Scientist: The target is dihydroneopterin aldolase from Sphingobacterium: MATRIQTIAINDARFYAPVGYYAEEIVTGNEFLVDIEVSYPYKVHSQDELTNTLNYEQLYAIAADVMKQKRKLIESAVEEILETIVNQFDFAEQVNVSITKINPLFGGDRANSRIALSYTK

The starting minibinder is: HHHHSSSSSSEEEDREELRRAARRIRAYIRKILRLIARVIASDDGDEELLERYIKMLIILVILFIEILIRLAQ

The two are predicted to dock like this:
Amino acid sequence: MATRIQTIAINDARFYAPVGYYAEEIVTGNEFLVDIEVSYPYKVHSQDELTNTLNYEQLYAIAADVMKQKRKLIESAVEEILETIVNQFDFAEQVNVSITKINPLFGGDRANSRIALSYTK
Amino acid sequence: HHHHSSSSSSEEEDREELRRAARRIRAYIRKILRLIARVIASDDGDEELLERYIKMLIILVILFIEILIRLAQ
């Protein structure tokens, strides 16, 4: 019996959020892109049952709730999103979360920074 | 009898923090001005991004002025 893996994702979810190390960044806000990818074993059924269904609206809601919080470090947001997904969807076998900060204060040129965490059951 | 004799040392540290913040905000203002110029020169016509950069600029200028006023006291 072949195993099927289903992957549900949101990509480039944009947030203007009060996240940054310096106080002025909390006031101005910064632009972020959140990417979430969740993989799990998939059973081929004709029935659409919600008990094991994960939809991208749930992933977006988790990201939005975390990103609206004031914080200094993007790393803590990535970890909170990851932990929330892992705790809420215990059938998930792989979870990848990343947050990209657009045009951070350093350098002044076109540059983005990215922090990512991966979970494997 | 609680007398705090360390107030002058604390005031100098507060002023040092204001100076550091002023330098960071000035750098960020310079960056935002470059980003605004880039958006204006672009063919994209990204009005939402331009509006956001202008809002950020206004906020940073206000913060900078407030810091300068405190440093002048």

Colleague: All structures and binding effects here are predictions from modelled interfaces, not measurements.

Scientist: What happens to binding in the first trial, with Arg24Glu+Leu35Met+Arg38Lys+Ile59Leu in the binder?

Colleague: It is predicted to go down, so the start remains our reference. The variant cannot be placed reliably. Reversing the charge of binder Arg24, which forms a salt bridge with target Glu24, is a plausible but unisolated cause.

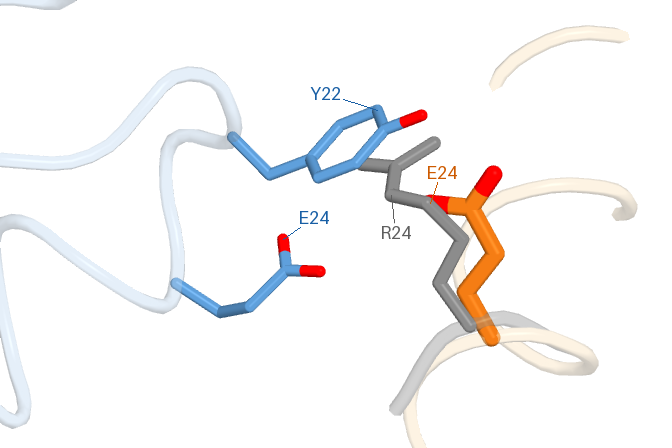
Arg24Glu laid onto the earlier pose, with the old side chain gray, the new one orange, and target Tyr22 and Glu24 blue. Dashes in these pictures mark polar contacts in a single prediction; some don't hold up in repeat predictions, and the text doesn't count them.

Scientist: How does Lys31Leu, in the first helix, affect recognition of the target?

Colleague: Predicted recognition is essentially the same, and the reference stays. Lysine hydrogen-bonds to the backbone of target loop residues Asn103 and Pro104; leucine cannot, and rests against Gly108 and Asp109 instead, perhaps an even trade.

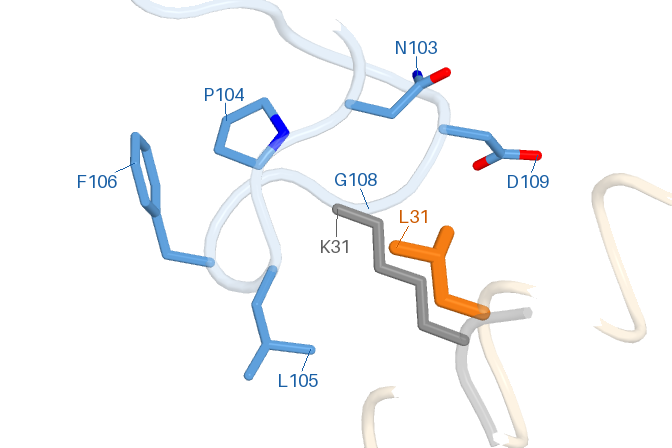
Lys31Leu beside target Asn103, Pro104, Gly108 and Asp109.

Scientist: Would Leu49Arg, in the second helix, be a gain or a loss?

Colleague: A predicted gain, and it becomes the reference. Leucine has no lasting contact, whereas arginine forms a salt bridge with Glu31 on a target strand, apparently outweighing the like charge of target Arg14 nearby. Binder Asp46 and Glu48 also pair with Arg14.

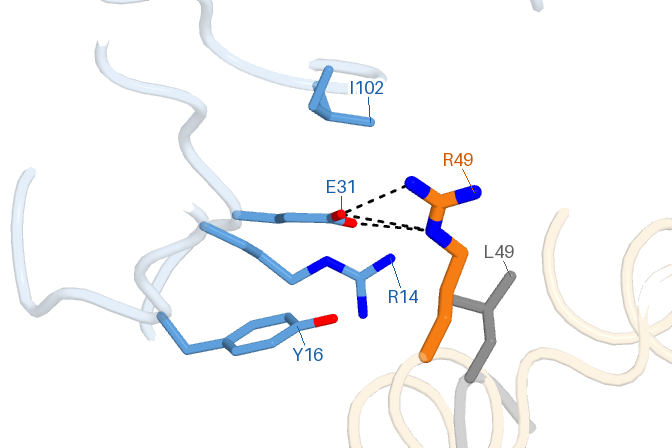
Leu49Arg with target Arg14, Tyr16 and Glu31.

Scientist: If we swap in Arg23Lys+Tyr28Ala+Lys31Asn+Leu35Ile, does the binder hold on any differently?

Colleague: Yes, it is predicted to hold better, and these first-helix substitutions carry forward. Ala28 gives up tyrosine's hydrogen bond to target Glu24 and sits against target Leu105 and Phe106. Asn31 shifts its backbone hydrogen bonding to Leu105, Ile35 keeps the contact with target Asn103, and position 23 still has no partner. Smaller side chains may suit this loop, but no single substitution can take the credit.

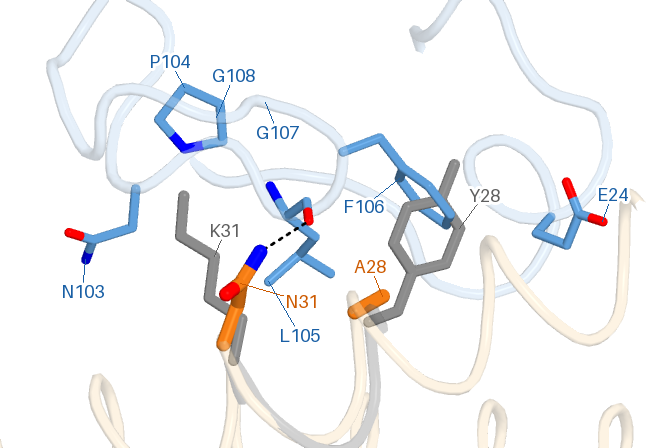
Lys31Asn and Tyr28Ala with target Glu24 and the Asn103 to Gly108 stretch.

Scientist: Weaker or stronger: the binder with Ile32Lys+Ile67Ala?

Colleague: Stronger in the prediction, making this the reference. Position 32 leaves target Leu105 and only grazes Asn30, while binder Ala27 and Asn31 settle against Leu105. Position 67, in the second helix, has no steady contact either way. These shifts don't clearly explain the gain.

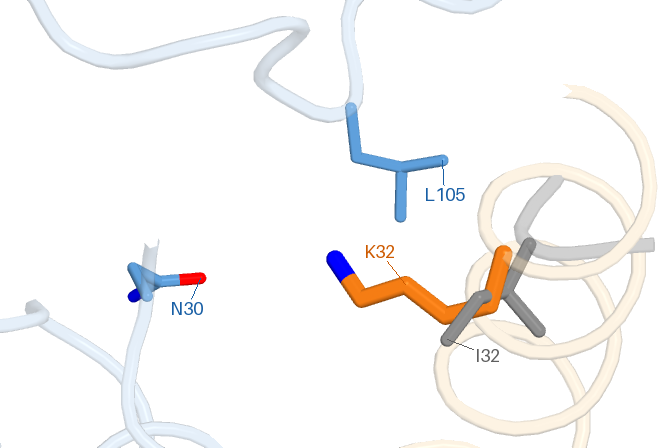
Ile32Lys near target Asn30 and Leu105.

Scientist: Would Arg24Asn be worth keeping?

Colleague: No, predicted binding declines. From the first helix, arginine lies against target Tyr22 and pairs with target Glu24. Asparagine hardly reaches either, suggesting that length and positive charge matter here.

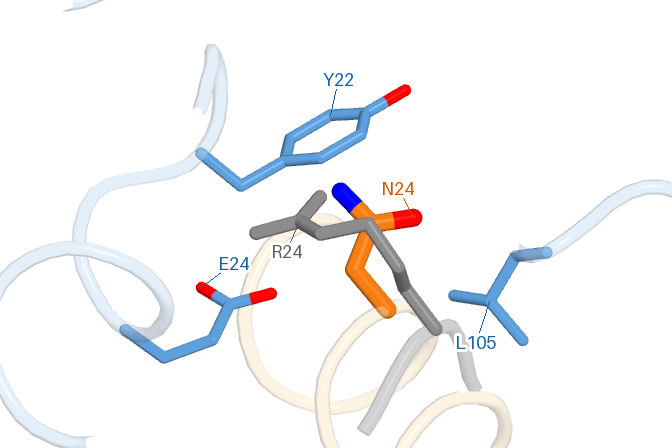
Arg24Asn with target Tyr22, Glu24 and Leu105.

Scientist: What happens to binding with Arg49Ala?

Colleague: It is predicted to fall sharply. Alanine loses the salt bridge to target Glu31 and merely brushes Arg14 and Tyr16. Binder Asp46 gains a bridge to Arg14, which apparently cannot compensate.

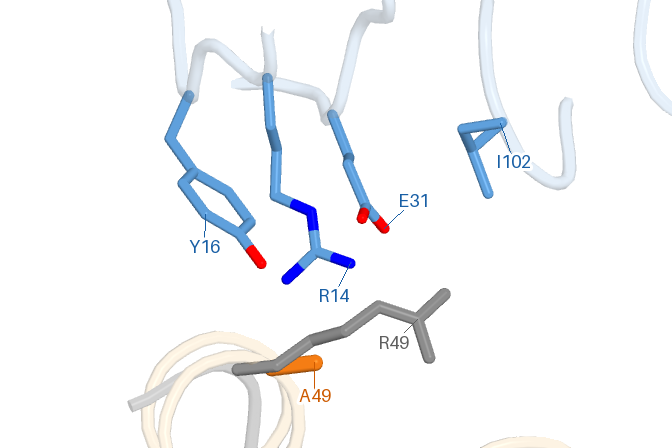
Arg49Ala with target Arg14, Tyr16 and Glu31.

Scientist: Can you help me understand how Arg49Leu affects recognition?

Colleague: Predicted recognition suffers badly, so arginine stays. Leucine does lean on target Tyr16, but hydrophobic contact seems a poor replacement for pairing with Glu31.

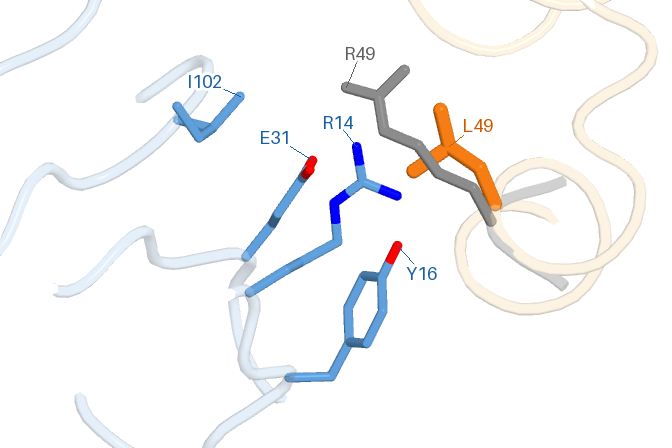
Arg49Leu beside target Arg14, Tyr16 and Glu31.

Scientist: Is Arg38His+Met56Gly a gain or a loss?

Colleague: A large predicted loss. In the first helix, His38 gives up arginine's salt bridge to target Asp109. In the second, Met56 lies across target Tyr16, Thr28 and Asn30, whereas glycine scarcely reaches Thr28 and may also loosen the helix. Either substitution could be responsible.

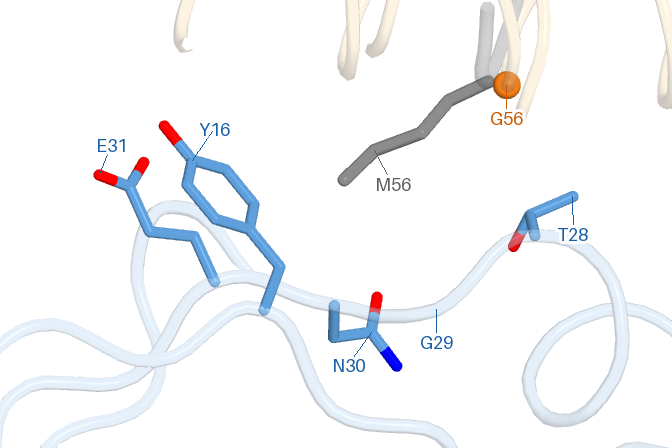
Met56Gly with target Tyr16, Thr28 and Asn30.

Scientist: With Ala27Gly+Ile59Val, does the binder hold on any differently?

Colleague: Yes, its predicted hold weakens. Gly27 lacks the methyl group that meets target Leu105. Val59, in the second helix, still contacts Val27 and Thr28 on a target helix. Both new residues are smaller and less favorable in helices, so either may contribute.

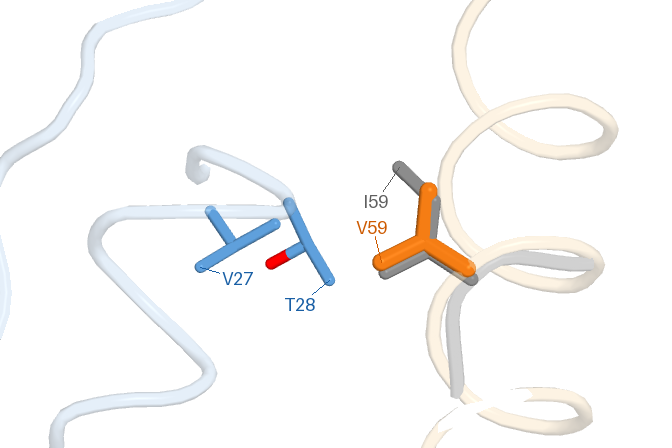
Ile59Val against target Val27 and Thr28.

Scientist: Weaker or stronger with Arg34Leu?

Colleague: Neither, by prediction, so the reference stands. This first-helix arginine only skims target Gly108 and Asp109. Leucine rests against Asp109, but a nonpolar group probably gains little from an acidic neighbour.

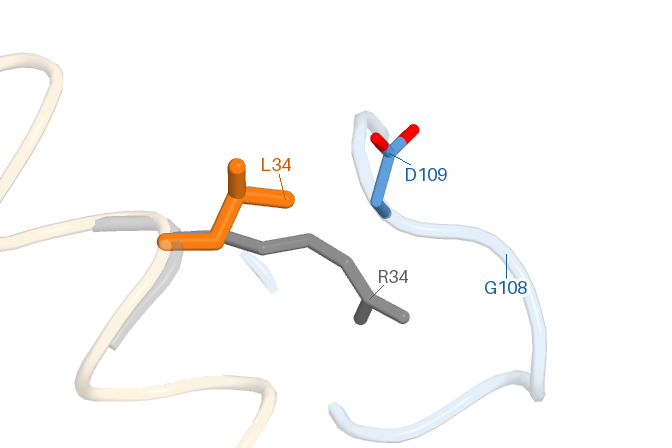
Arg34Leu near target Gly108 and Asp109.

Scientist: If Met56Tyr were adopted, would it be worth keeping?

Colleague: No, computed binding declines steeply. Tyrosine still meets target Tyr16 and Thr28, but trades Asn30 for Gly29. Binder Ile59 loses target Val27, and binder Leu60 loses target Glu24, so the rigid ring may displace the helix where flexible methionine fits.

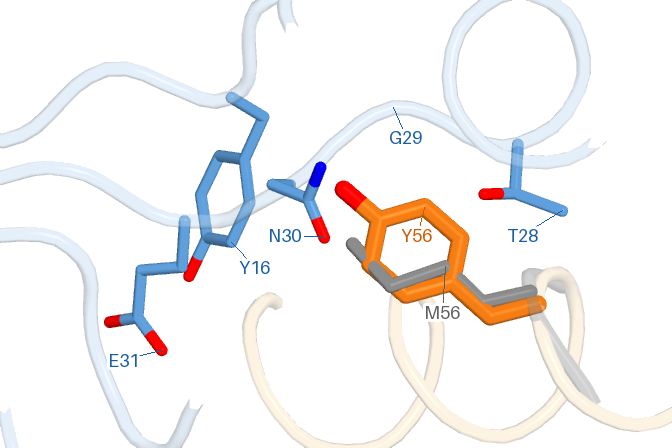
Met56Tyr with target Tyr16, Thr28, Gly29 and Asn30.

Scientist: What happens in the trial of Arg24Phe+Lys32Tyr+Arg38His+Met56Leu?

Colleague: Binding is expected to drop greatly, and no dependable bound arrangement emerges. The substitutions remove the arginines that pair with target Glu24 and Asp109 and reshape position 56, but their effects can't be separated.

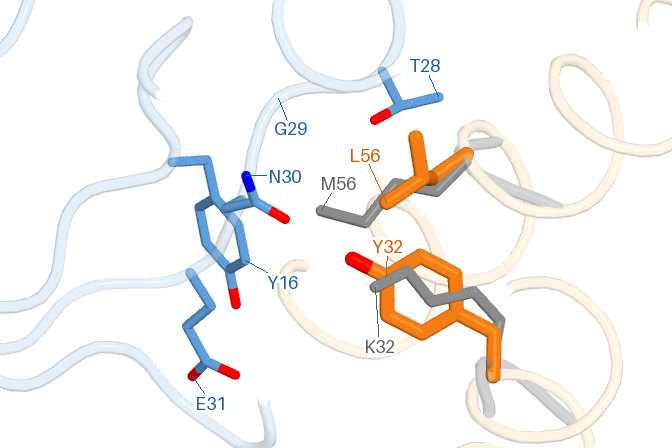
Met56Leu and Lys32Tyr laid onto the earlier pose, with target Tyr16, Thr28 and Asn30.

Scientist: What does Met56Thr do to recognition?

Colleague: Modelled recognition suffers severely. Short, branched threonine keeps target Thr28 but loses Tyr16 and Asn30, and binder Ile59 and Leu60 again shed contacts. Together with the tyrosine result, this suggests the site needs both reach and flexibility.

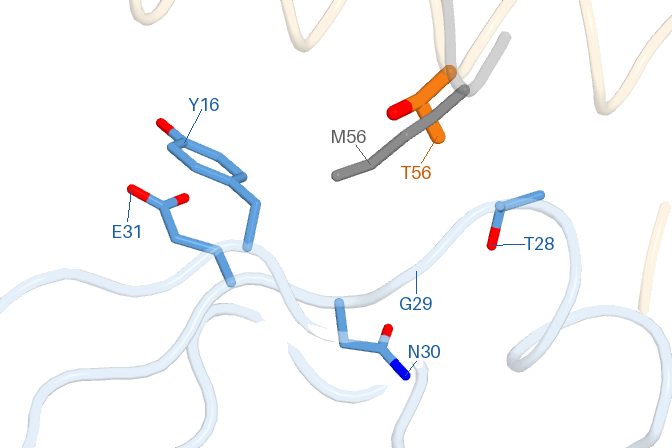
Met56Thr beside target Tyr16, Thr28 and Asn30.

Scientist: Would Ile25Glu+Arg34Glu+Ile35His+Met56Asn be a gain or a loss?

Colleague: A heavy predicted loss, with a placement too uncertain to read contacts from. Binder Ile25 normally touches target Glu24, so glutamate there might be repelled. Replacing Met56 is another suspect, though neither is isolated here.

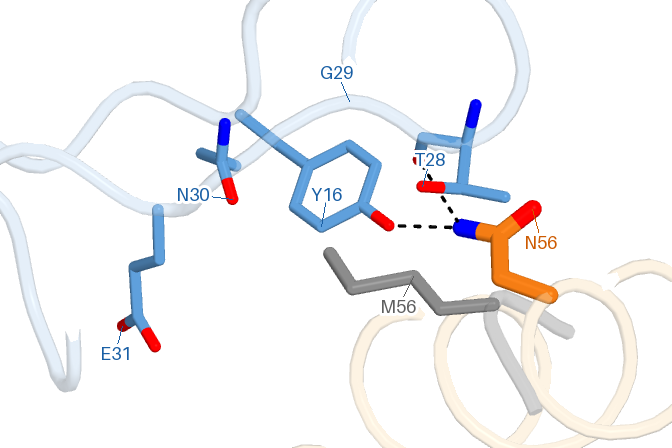
Met56Asn with target Tyr16, Thr28 and Asn30.

Scientist: If we swap in Arg49Lys, does the hold change?

Colleague: Yes, it is predicted to improve, and this becomes the reference. Lysine keeps the packing and salt bridge with target Glu31 without crowding the positive charge of target Arg14, which now pairs with binder Asp46. The smaller charged group probably preserves the attraction with less repulsion.

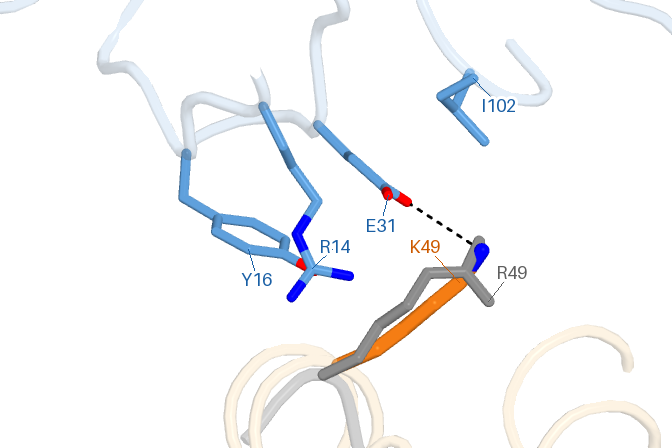
Arg49Lys with target Arg14, Tyr16 and Glu31.

Scientist: Weaker or stronger: the binder with Lys49Glu?

Colleague: Far weaker in the prediction, so lysine stays. The salt bridge gives way to a negative charge close to target Glu31, presumably repelling it, and binder Asp46 loses its bridge to target Arg14.

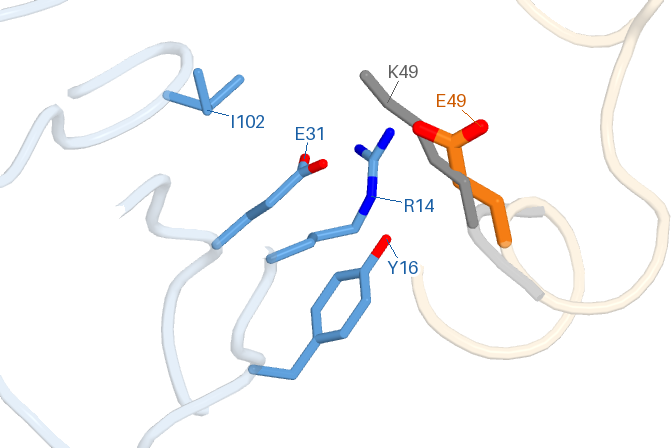
Lys49Glu beside target Arg14, Tyr16 and Glu31.

Scientist: Which design comes out best overall?

Colleague: The one carrying Arg23Lys+Tyr28Ala+Lys31Asn+Ile32Lys+Leu35Ile+Leu49Lys+Ile67Ala, with a confidently modelled interface and far better predicted binding than the start: HHHHSSSSSSEEEDREELRRAAKRIRAAIRNKLRIIARVIASDDGDEEKLERYIKMLIILVILFIEALIRLAQ

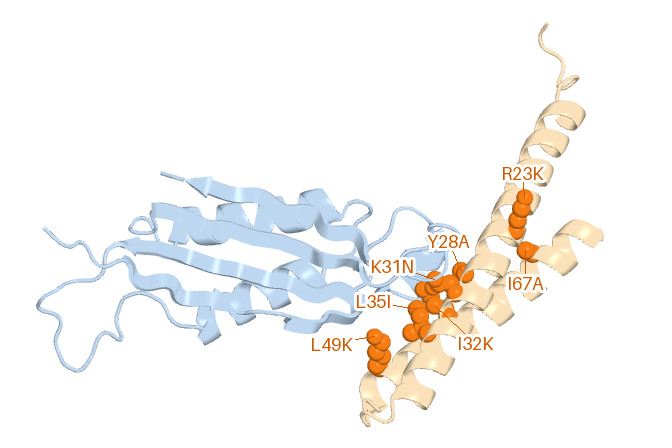
The final complex, with the target pale blue, the binder pale orange and side chains that differ from the start as orange spheres.

Scientist: So what does this target want from a binder?

Colleague: The predictions most clearly favor a positive charge at binder position 49 facing target Glu31, with lysine ahead of arginine, and methionine at 56 spanning target Tyr16, Thr28 and Asn30. They also favor binder Arg24 against target Tyr22 and Glu24.

Less certain, because they change only in combination, are binder Ala27, Asn31 and Ile35 along the target's Asn103 to Leu105 loop, binder Arg38 paired with target Asp109, and binder Ile59 on target Val27 and Thr28. Position 34 tolerates leucine.

The predictions argue against nonpolar or acidic residues at 49, a bulky ring or short side chain at 56, and giving up the long, positive side chain at 24.